The target is 40S ribosomal protein S16 from Spirotrichea, or possibly one domain of it: MESQKMVQCFGRKKNAVAVATCVKGKGIIRVNGRPLELVEPANLRIKLYEPILLVGGKQFKRVTMRIRVRGGGASNQIFAIRQAMAKALLAYYQKYEDEQSKRELKDLFLQYDRNLLVSDYRRCEPKKFGGKGARARYQKSYR

The starting binder is a nanobody, numbered sequentially along its chain: QVQLQESGGGLVQPGGSLRLSCAASGTIVSENDMGWYRQAPGKERELVASILSKGLPLYAESVEGRFTISRDNVKNTLYLQMNSLKPEDTAMYYCRDFDKRSWGQGTQVTVSS

The two are predicted to dock like this:
């Protein structure tokens, strides 16, 4: 198992959580066991393809990704998947490829979506905290 | 050196049609993943349609059924046929070659009565 080259990264949007496992491969991407072309609903499929298109399909053809997603609604799941894919590709390139290619990929992803690589857990935590005034995380004295 | 030149934009009434063209040089449209983006004033650029190198078209929900992406491999040109245009389709439209990471300069589409 230690000889297998892989990375694992998480993406989140509100209640949706995705885990991407990325290994060396031939460009196979699966989401909950389904090929990317068959992910439902079809009208949101272009949003999964856009980050792949922006970085170039050749970079994705060097890896195989298995993504598990759960929770949240379809739109939030799509964001979580995109974040997990982008993080996993960057981590794979940083660990097993060259830093220059990784930096180019990072720049492309950030041009697409400034928040793609940043998990903001507070935005996905609706039930317990009310912030007030001086942006204290939990130091909010109001319950 | 990749050059993408959009044309075919203009002023059109709601319900009308336009066909946008993107003439390419320095790249081969049929071998690459290609797409059309648009950007309305004050909004972020959005992917409207794409066609994969295998010929699979993908559309944003807002334009599905109204827009058709295609290409002419002989003329090395990407097209966007826009039917049933609405005022919300008003934007600058850009051609994108995803493999070469190249943009065109854009062509303005304005839908108003």
């Amino acid at each position: 198992m230690e000889s297998q080259k892989m990375v694992q990264c998480f993406g989140r949007k509100k209640n949706a959580v995705a885990v991407a496992t990325c290994v060396k491969g031939k460009g196979i991407i699966r989401v909950n066991g389904r090929p990317l072309e068959l992910v439902e609903p079809a009208n949101l499929r272009i949003k999964l393809y856009e980050p792949i298109l922006l970085v170039g399909g050749k970079q994705f053809k060097r890896v195989t990704m298995r993504i598990r997603v759960r929770g949240g609604g379809a739109s939030n799941q799509i964001f979580a998947i995109r974040q997990a894919m982008a993080k996993a590709l960057l981590a794979y390139y940083q660990k097993y490829e060259d830093e220059q290619s990784k930096r180019e990929l990072k720049d492309l992803f950030l041009q697409y979506d400034r928040n793609l690589l940043v998990s903001d857990y507070r935005r996905c935590e609706p039930k317990k905290f009310g912030g007030k005034g001086a942006r204290a995380r939990y130091q909010k004295s109001y319950r | 050196q990749v050059q993408l030149q959009e044309s075919g934009g203009g002023l059109v009434q709601p319900g009308g049609s336009l066909r946008l063209s993107c003439a390419a040089s320095g790249t081969i449209v049929s071998e690459n993943d290609m797409g059309w983006y648009r950007q309305a004033p004050g909004k972020e650029r959005e992917l409207v349609a794409s066609i994969l190198s295998k010929g699979l078209p993908l559309y944003a929900e807002s334009v599905e059924g109204r827009f058709t992406i295609s290409r002419d491999n002989v003329k090395n040109t990407l097209y966007l046929q826009m039917n049933s245009l609405k005022p919300e389709d008003t934007a600058m439209y850009y051609c994108r070659d995803f493999d070469k990471r190249s943009w065109g300069q854009g062509t303005q589409v304005t839908v108003s009565s």

Every structure and binding outcome here is a computed prediction, and nothing has been measured.

## Aspartate at 58

Will p.Leu58Asp let the binder engage the target more strongly? No, less strongly, the prediction says. The binder's Leu58, in CDR2, rests against the target's Ile46 and Tyr49, and with aspartate there the binder has no reliable placement. A short, charged side chain probably pays to shed water while covering this hydrophobic patch poorly. The starting design remains the running best.

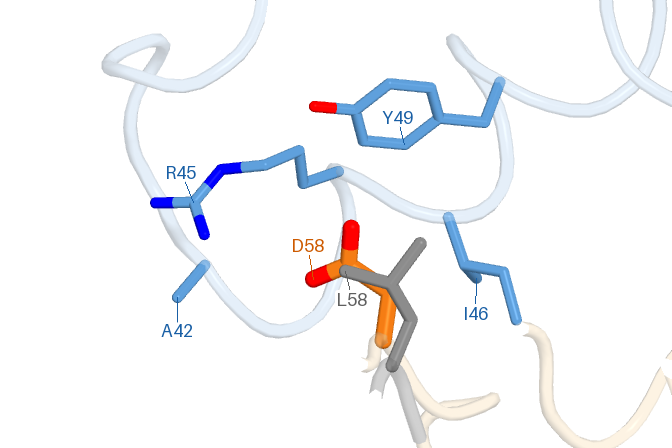
Close-up of p.Leu58Asp near target Arg45, Ile46 and Tyr49, with the old side chain gray, the new one orange and target residues blue. The close-ups each come from a single predicted structure, whose polar contacts are dashed; the description keeps to bonds found in a majority of the models.

## Methionine, glutamate and tyrosine

Is p.Leu58Met/p.Tyr59Glu/p.Arg101Tyr a help or a hindrance to binding? A predicted hindrance. Besides replacing Leu58, it alters the binder's Tyr59, which grazes target Asn43 and Ile46, and Arg101 in CDR3, which hydrogen-bonds to the backbone of target Val55. The resulting complex is uncertain, and we cannot assign the blame among simultaneous changes.

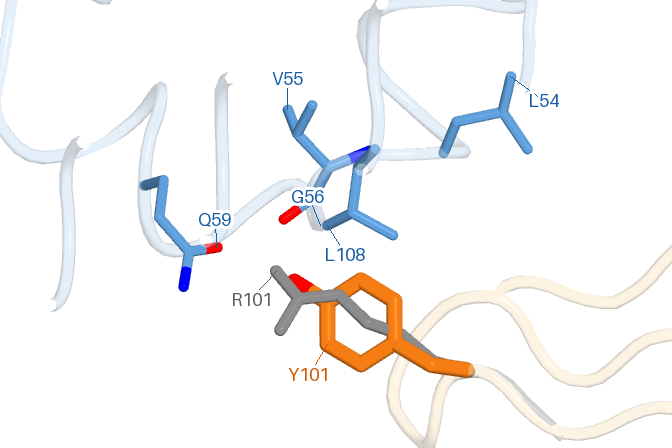
The p.Arg101Tyr change near target Leu54, Val55 and Leu108, laid onto the earlier design's pose.

## Changes across the three loops

Would p.Asp33Leu/p.Leu58Phe/p.Phe98Asp make a stronger or a weaker candidate? Weaker, the modelling suggests. In the running best, Asp33 in CDR1 touches target Leu53, and Phe98 in CDR3 lies against target Leu53 and Leu54. The variant finds no dependable fit. Placing a charge beside those leucines may be costly, as may replacing Leu58 with a rigid ring, but neither is tested alone.

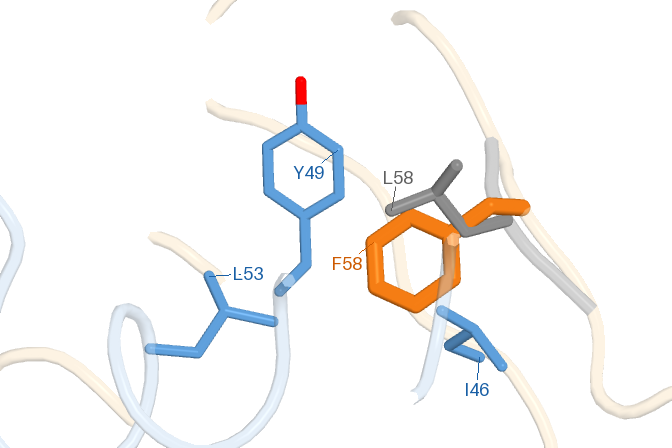
The p.Leu58Phe change near target Ile46, Tyr49 and Leu53, laid onto the earlier design's pose.

## Valine and two tyrosines

How does p.Leu58Val/p.Phe98Tyr/p.Arg101Tyr affect the thermodynamic favourability of binding? It is predicted to go down. Valine shortens the binder's reach toward target Ile46 and Tyr49, one tyrosine adds a hydroxyl beside the target's leucines, and the other replaces the arginine bonded to target Val55. Any of these could explain why the binder's position becomes doubtful.

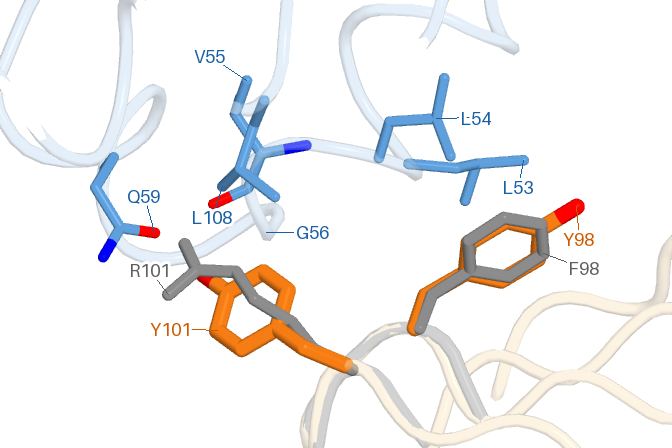
The p.Phe98Tyr/p.Arg101Tyr changes near target Leu53, Leu54 and Val55, laid onto the earlier design's pose.

## A set of aliphatic side chains

Does p.Ser50Val/p.Leu58Ile/p.Phe98Leu hurt binding? Yes, it is expected to. The binder's Ser50, in CDR2, only brushes target Ile46 and Leu53, while Leu58 and Phe98 make fuller contact. All the replacements are hydrophobic, like this part of the target, yet no convincing arrangement emerges. Being greasy is apparently not enough, and shape may matter too.

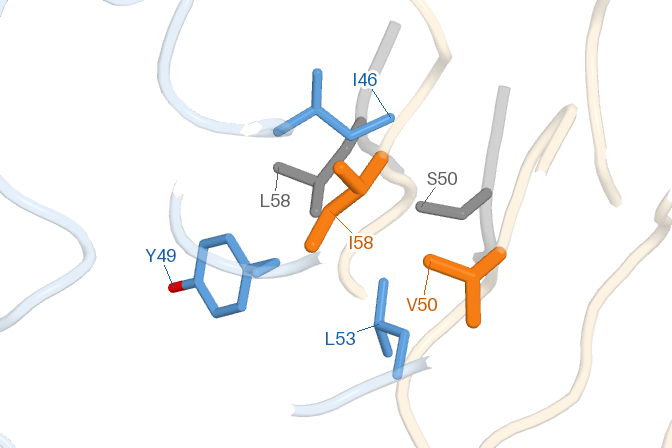
The p.Ser50Val/p.Leu58Ile changes near target Ile46, Tyr49 and Leu53.

## Recasting CDR3

Is p.Arg96Asp/p.Phe98Tyr/p.Arg101Tyr a gain-of-affinity change? No, it reduces predicted affinity. The binder's Arg96 lightly touches target Leu54, and this design reverses its charge while repeating the earlier tyrosine pair. The model cannot place the binder with assurance. Leu58 is intact this time, so disturbing CDR3 is enough to set the design back.

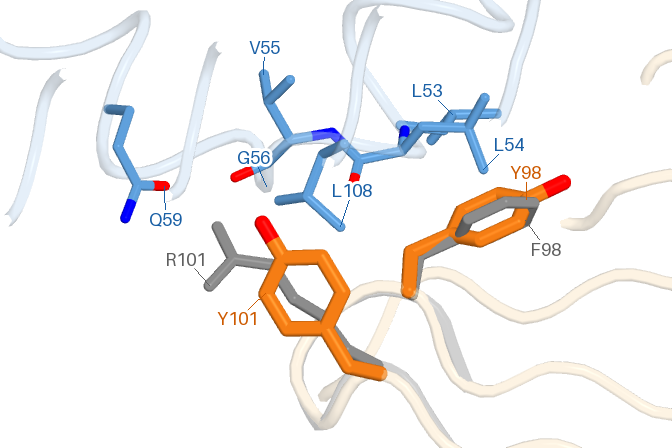
The p.Phe98Tyr/p.Arg101Tyr changes near target Leu53, Leu54 and Val55, overlaid on the earlier design's pose.

## Asparagine at 33

Will p.Asp33Asn let the binder hold the target more tightly? No, less tightly, by prediction. The binder's Asp33 leans on target Leu53, and asparagine offers much the same shape without the charge. That sounds harmless beside a leucine, yet the binding mode becomes uncertain. The contacts do not explain why.

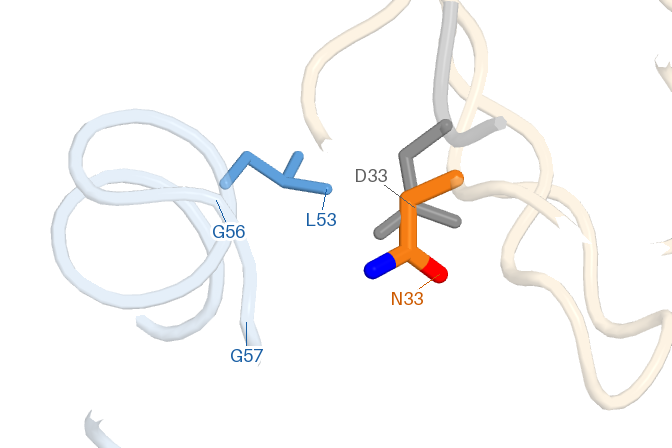
The p.Asp33Asn change near target Leu53, Gly56 and Gly57.

## Valine at 58

What is your verdict on p.Leu58Val: help, hindrance or neither? A hindrance, as computed. The binder's Leu58 spans target Ile46 and Tyr49, whereas the valine variant has no trustworthy placement. Valine is hydrophobic but shorter, and branches closer to the backbone. Taken with aspartate, this suggests the patch needs leucine's reach as well as its nonpolar character.

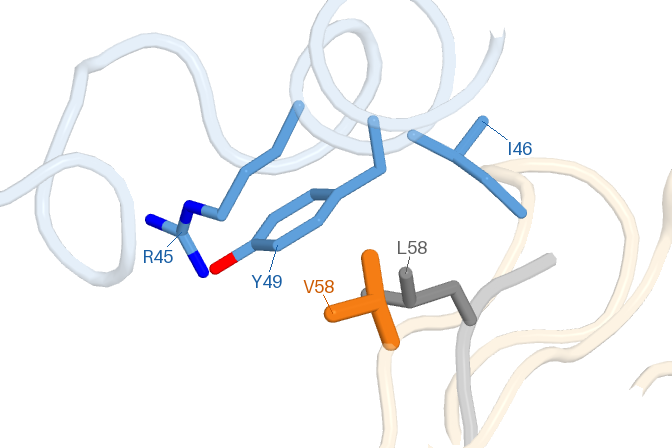
The p.Leu58Val change near target Arg45, Ile46 and Tyr49.

## Methionine at 101

Would the p.Arg101Met variant be a stronger or a weaker candidate? Weaker, it seems from the prediction. Methionine is long and flexible like arginine, but its side chain carries no charge and cannot donate a hydrogen bond to the backbone of target Val55. The complex is poorly defined, which suggests that arginine's polar tip matters. The starting design is still the running best.

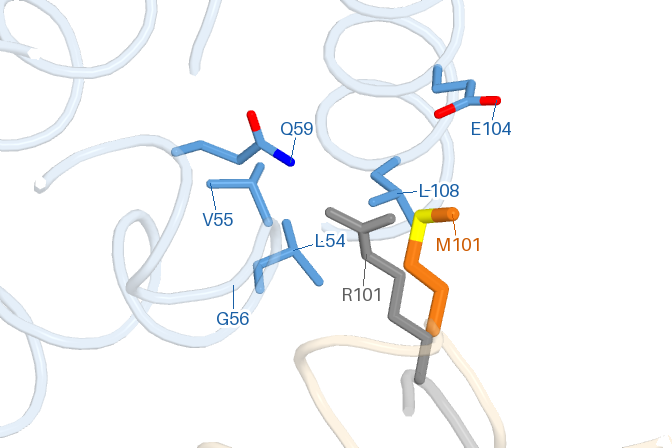
The p.Arg101Met change near target Val55, Glu104 and Leu108.

## Threonine at 54

What does p.Lys54Thr do to the favourability of binding? It goes up, in the model. Neither lysine nor threonine at this CDR2 position of the binder keeps steady contact with the target, so contacts cannot account for the gain. An indirect effect on loop shape or overall charge is possible. The change is carried into the new running best.

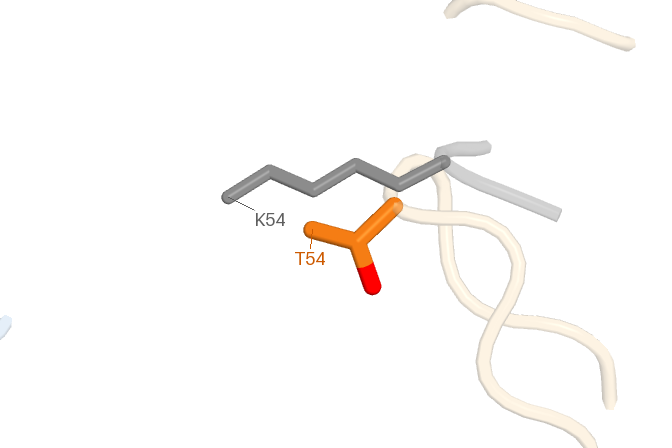
The p.Lys54Thr change, with no target residue close enough to be drawn.

## Asparagine, leucine and glutamate

Does p.Asp33Asn/p.Pro57Leu/p.Asp99Glu hurt binding? No, it is predicted to help. The binder's Asn33 keeps the contact with target Leu53, and position 57 in CDR2 makes no lasting contact before or after. In CDR3, Asp99 has no steady partner, but the longer Glu99 hydrogen-bonds to the backbone of target Gly57.

That bond is a plausible contributor, though this design cannot isolate it. Notice that p.Asp33Asn fares worse alone in the starting design, so here it may be either helping or merely tolerated. All three changes join the running best.

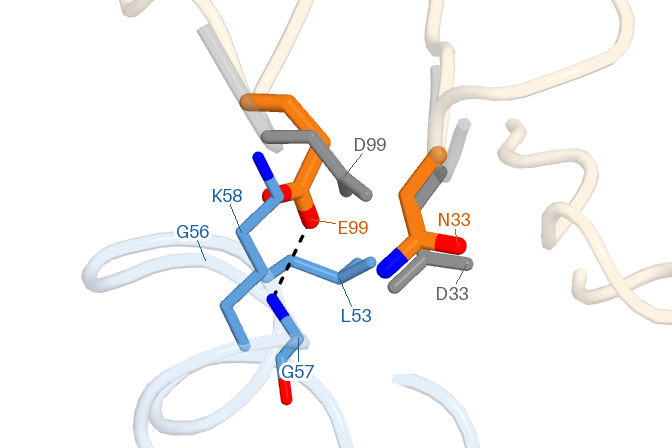
The p.Asp33Asn/p.Asp99Glu changes near target Leu53, Gly56, Gly57 and Lys58.

## Aspartate at 58 in a new setting

Is p.Leu58Asp a gain-of-affinity change in this background? No, predicted affinity falls sharply. The binder's Leu58 now lies against target Arg45 as well as Ile46 and Tyr49. You might expect aspartate to pair with that arginine, but no credible complex forms. Losing the hydrophobic cover probably outweighs any attraction between charges, and leucine stays.

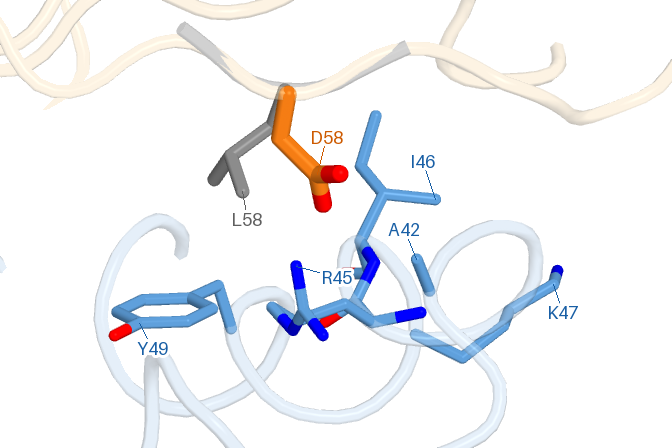
The p.Leu58Asp change near target Arg45, Ile46 and Tyr49, laid onto the earlier design's pose.

## Tryptophan at 101

Will p.Arg101Trp let the binder engage the target more strongly? No, far less strongly, according to the model. Arginine's hydrogen bond to the backbone of target Val55 gives way to an unresolved binding mode. Tryptophan can donate a hydrogen bond, but from a bulky, rigid, neutral ring. Together with methionine, it suggests a need for a flexible, positively charged donor, and Arg101 stays.

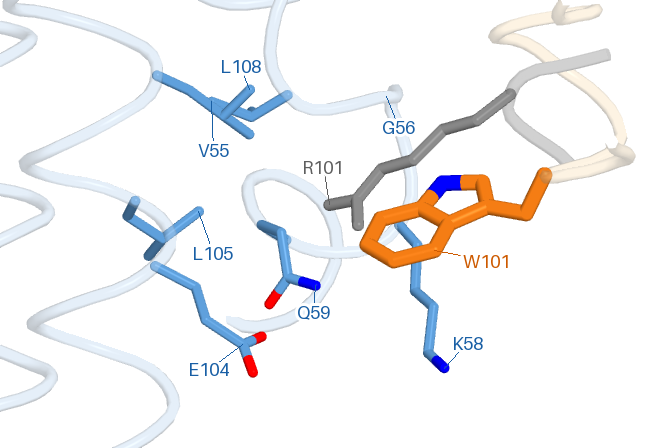
The p.Arg101Trp change near target Val55, Glu104, Leu105 and Leu108.

## Serine at 98

Would you call p.Phe98Ser a help, a hindrance or neither? A large help, as predicted. In the running best, the binder's Phe98 rests on target Leu53. Serine keeps that contact and adds a hydrogen bond to the same residue's backbone. Elsewhere, the binder's Arg96 gains hydrogen bonds to the backbone of target Leu53 and Leu54, and the backbone of its framework Leu47 bonds to target Tyr112.

Removing the ring probably lets CDR3 settle closer to the target's main chain. The tyrosine, leucine and aspartate tried here earlier are all larger than serine, though each comes with other changes. Ser98 enters the running best.

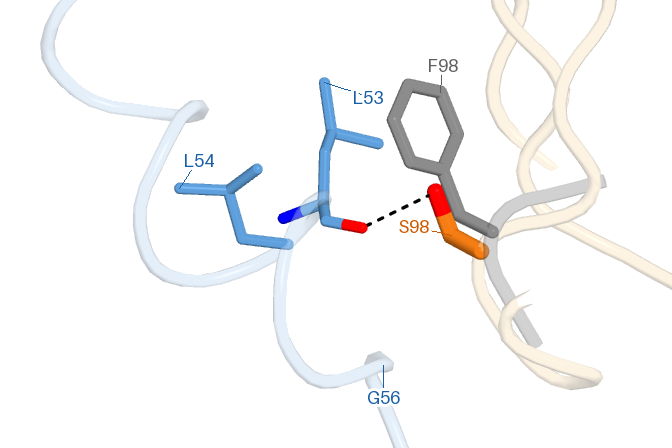
The p.Phe98Ser change near target Leu53, Leu54 and Gly56.

## Aspartate at 99

Would p.Glu99Asp make a stronger or a weaker candidate? Weaker, the prediction indicates. The binder's Glu99 now lies against target Gly56 and hydrogen-bonds to the backbone of target Gly57 and Lys58. Aspartate keeps only the bond to Gly57, and the binder's Leu58 also loses touch with target Arg45. Since the charge is the same, glutamate's extra reach is the likely advantage, and Glu99 stays.

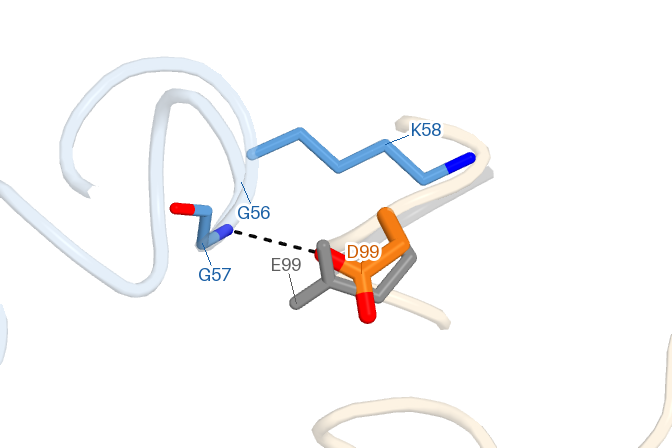
The p.Glu99Asp change near target Gly56, Gly57 and Lys58.

## What the target asks of a binder

The best design overall carries p.Asp33Asn/p.Lys54Thr/p.Pro57Leu/p.Phe98Ser/p.Asp99Glu. It is predicted to bind far better than the start, with a confidently modelled interface.

Its sequence is: QVQLQESGGGLVQPGGSLRLSCAASGTIVSENNMGWYRQAPGKERELVASILSTGLLLYAESVEGRFTISRDNVKNTLYLQMNSLKPEDTAMYYCRDSEKRSWGQGTQVTVSS

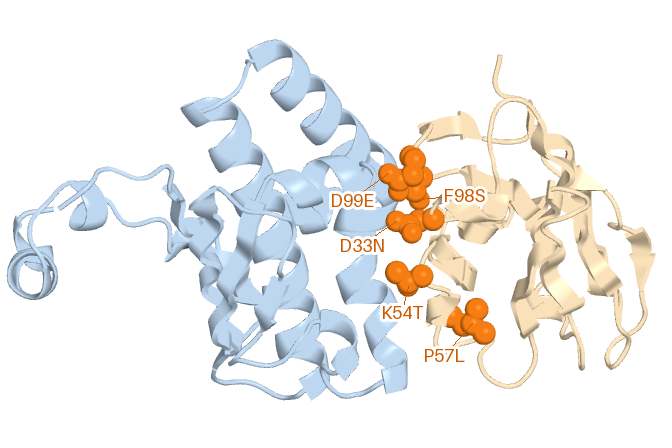
The whole final complex, with the target pale blue, the binder pale orange and the side chains that differ from the start as orange spheres.

The predictions favor hydrophobic cover for the target's helical patch around Ile46 and Tyr49. The binder's Leu58 covers both and reaches Arg45, supported by its Leu47 on Ile46 and its Leu52 and Leu56 on Tyr49. From the framework, Glu61 hydrogen-bonds to target Asn43, while Tyr37 and the backbone of Leu47 meet target Tyr112.

Along the target's Leu53 to Lys58, they favor side chains that can bond to the backbone. The binder's Arg96 reaches target Leu53 and Leu54, and a small, polar Ser98 bonds to target Leu53, which Asn33 also touches. A long, acidic Glu99 reaches target Gly57 and Lys58. Arg101 bonds to target Val55, lies against Leu108 and forms a salt bridge with Glu104. The binder's Thr54 is favored too, for reasons the contacts leave open.

The predictions argue against shortening or charging the binder's Leu58, replacing Arg101 with a hydrophobic residue, keeping a bulky ring at 98, or trimming Glu99 to aspartate.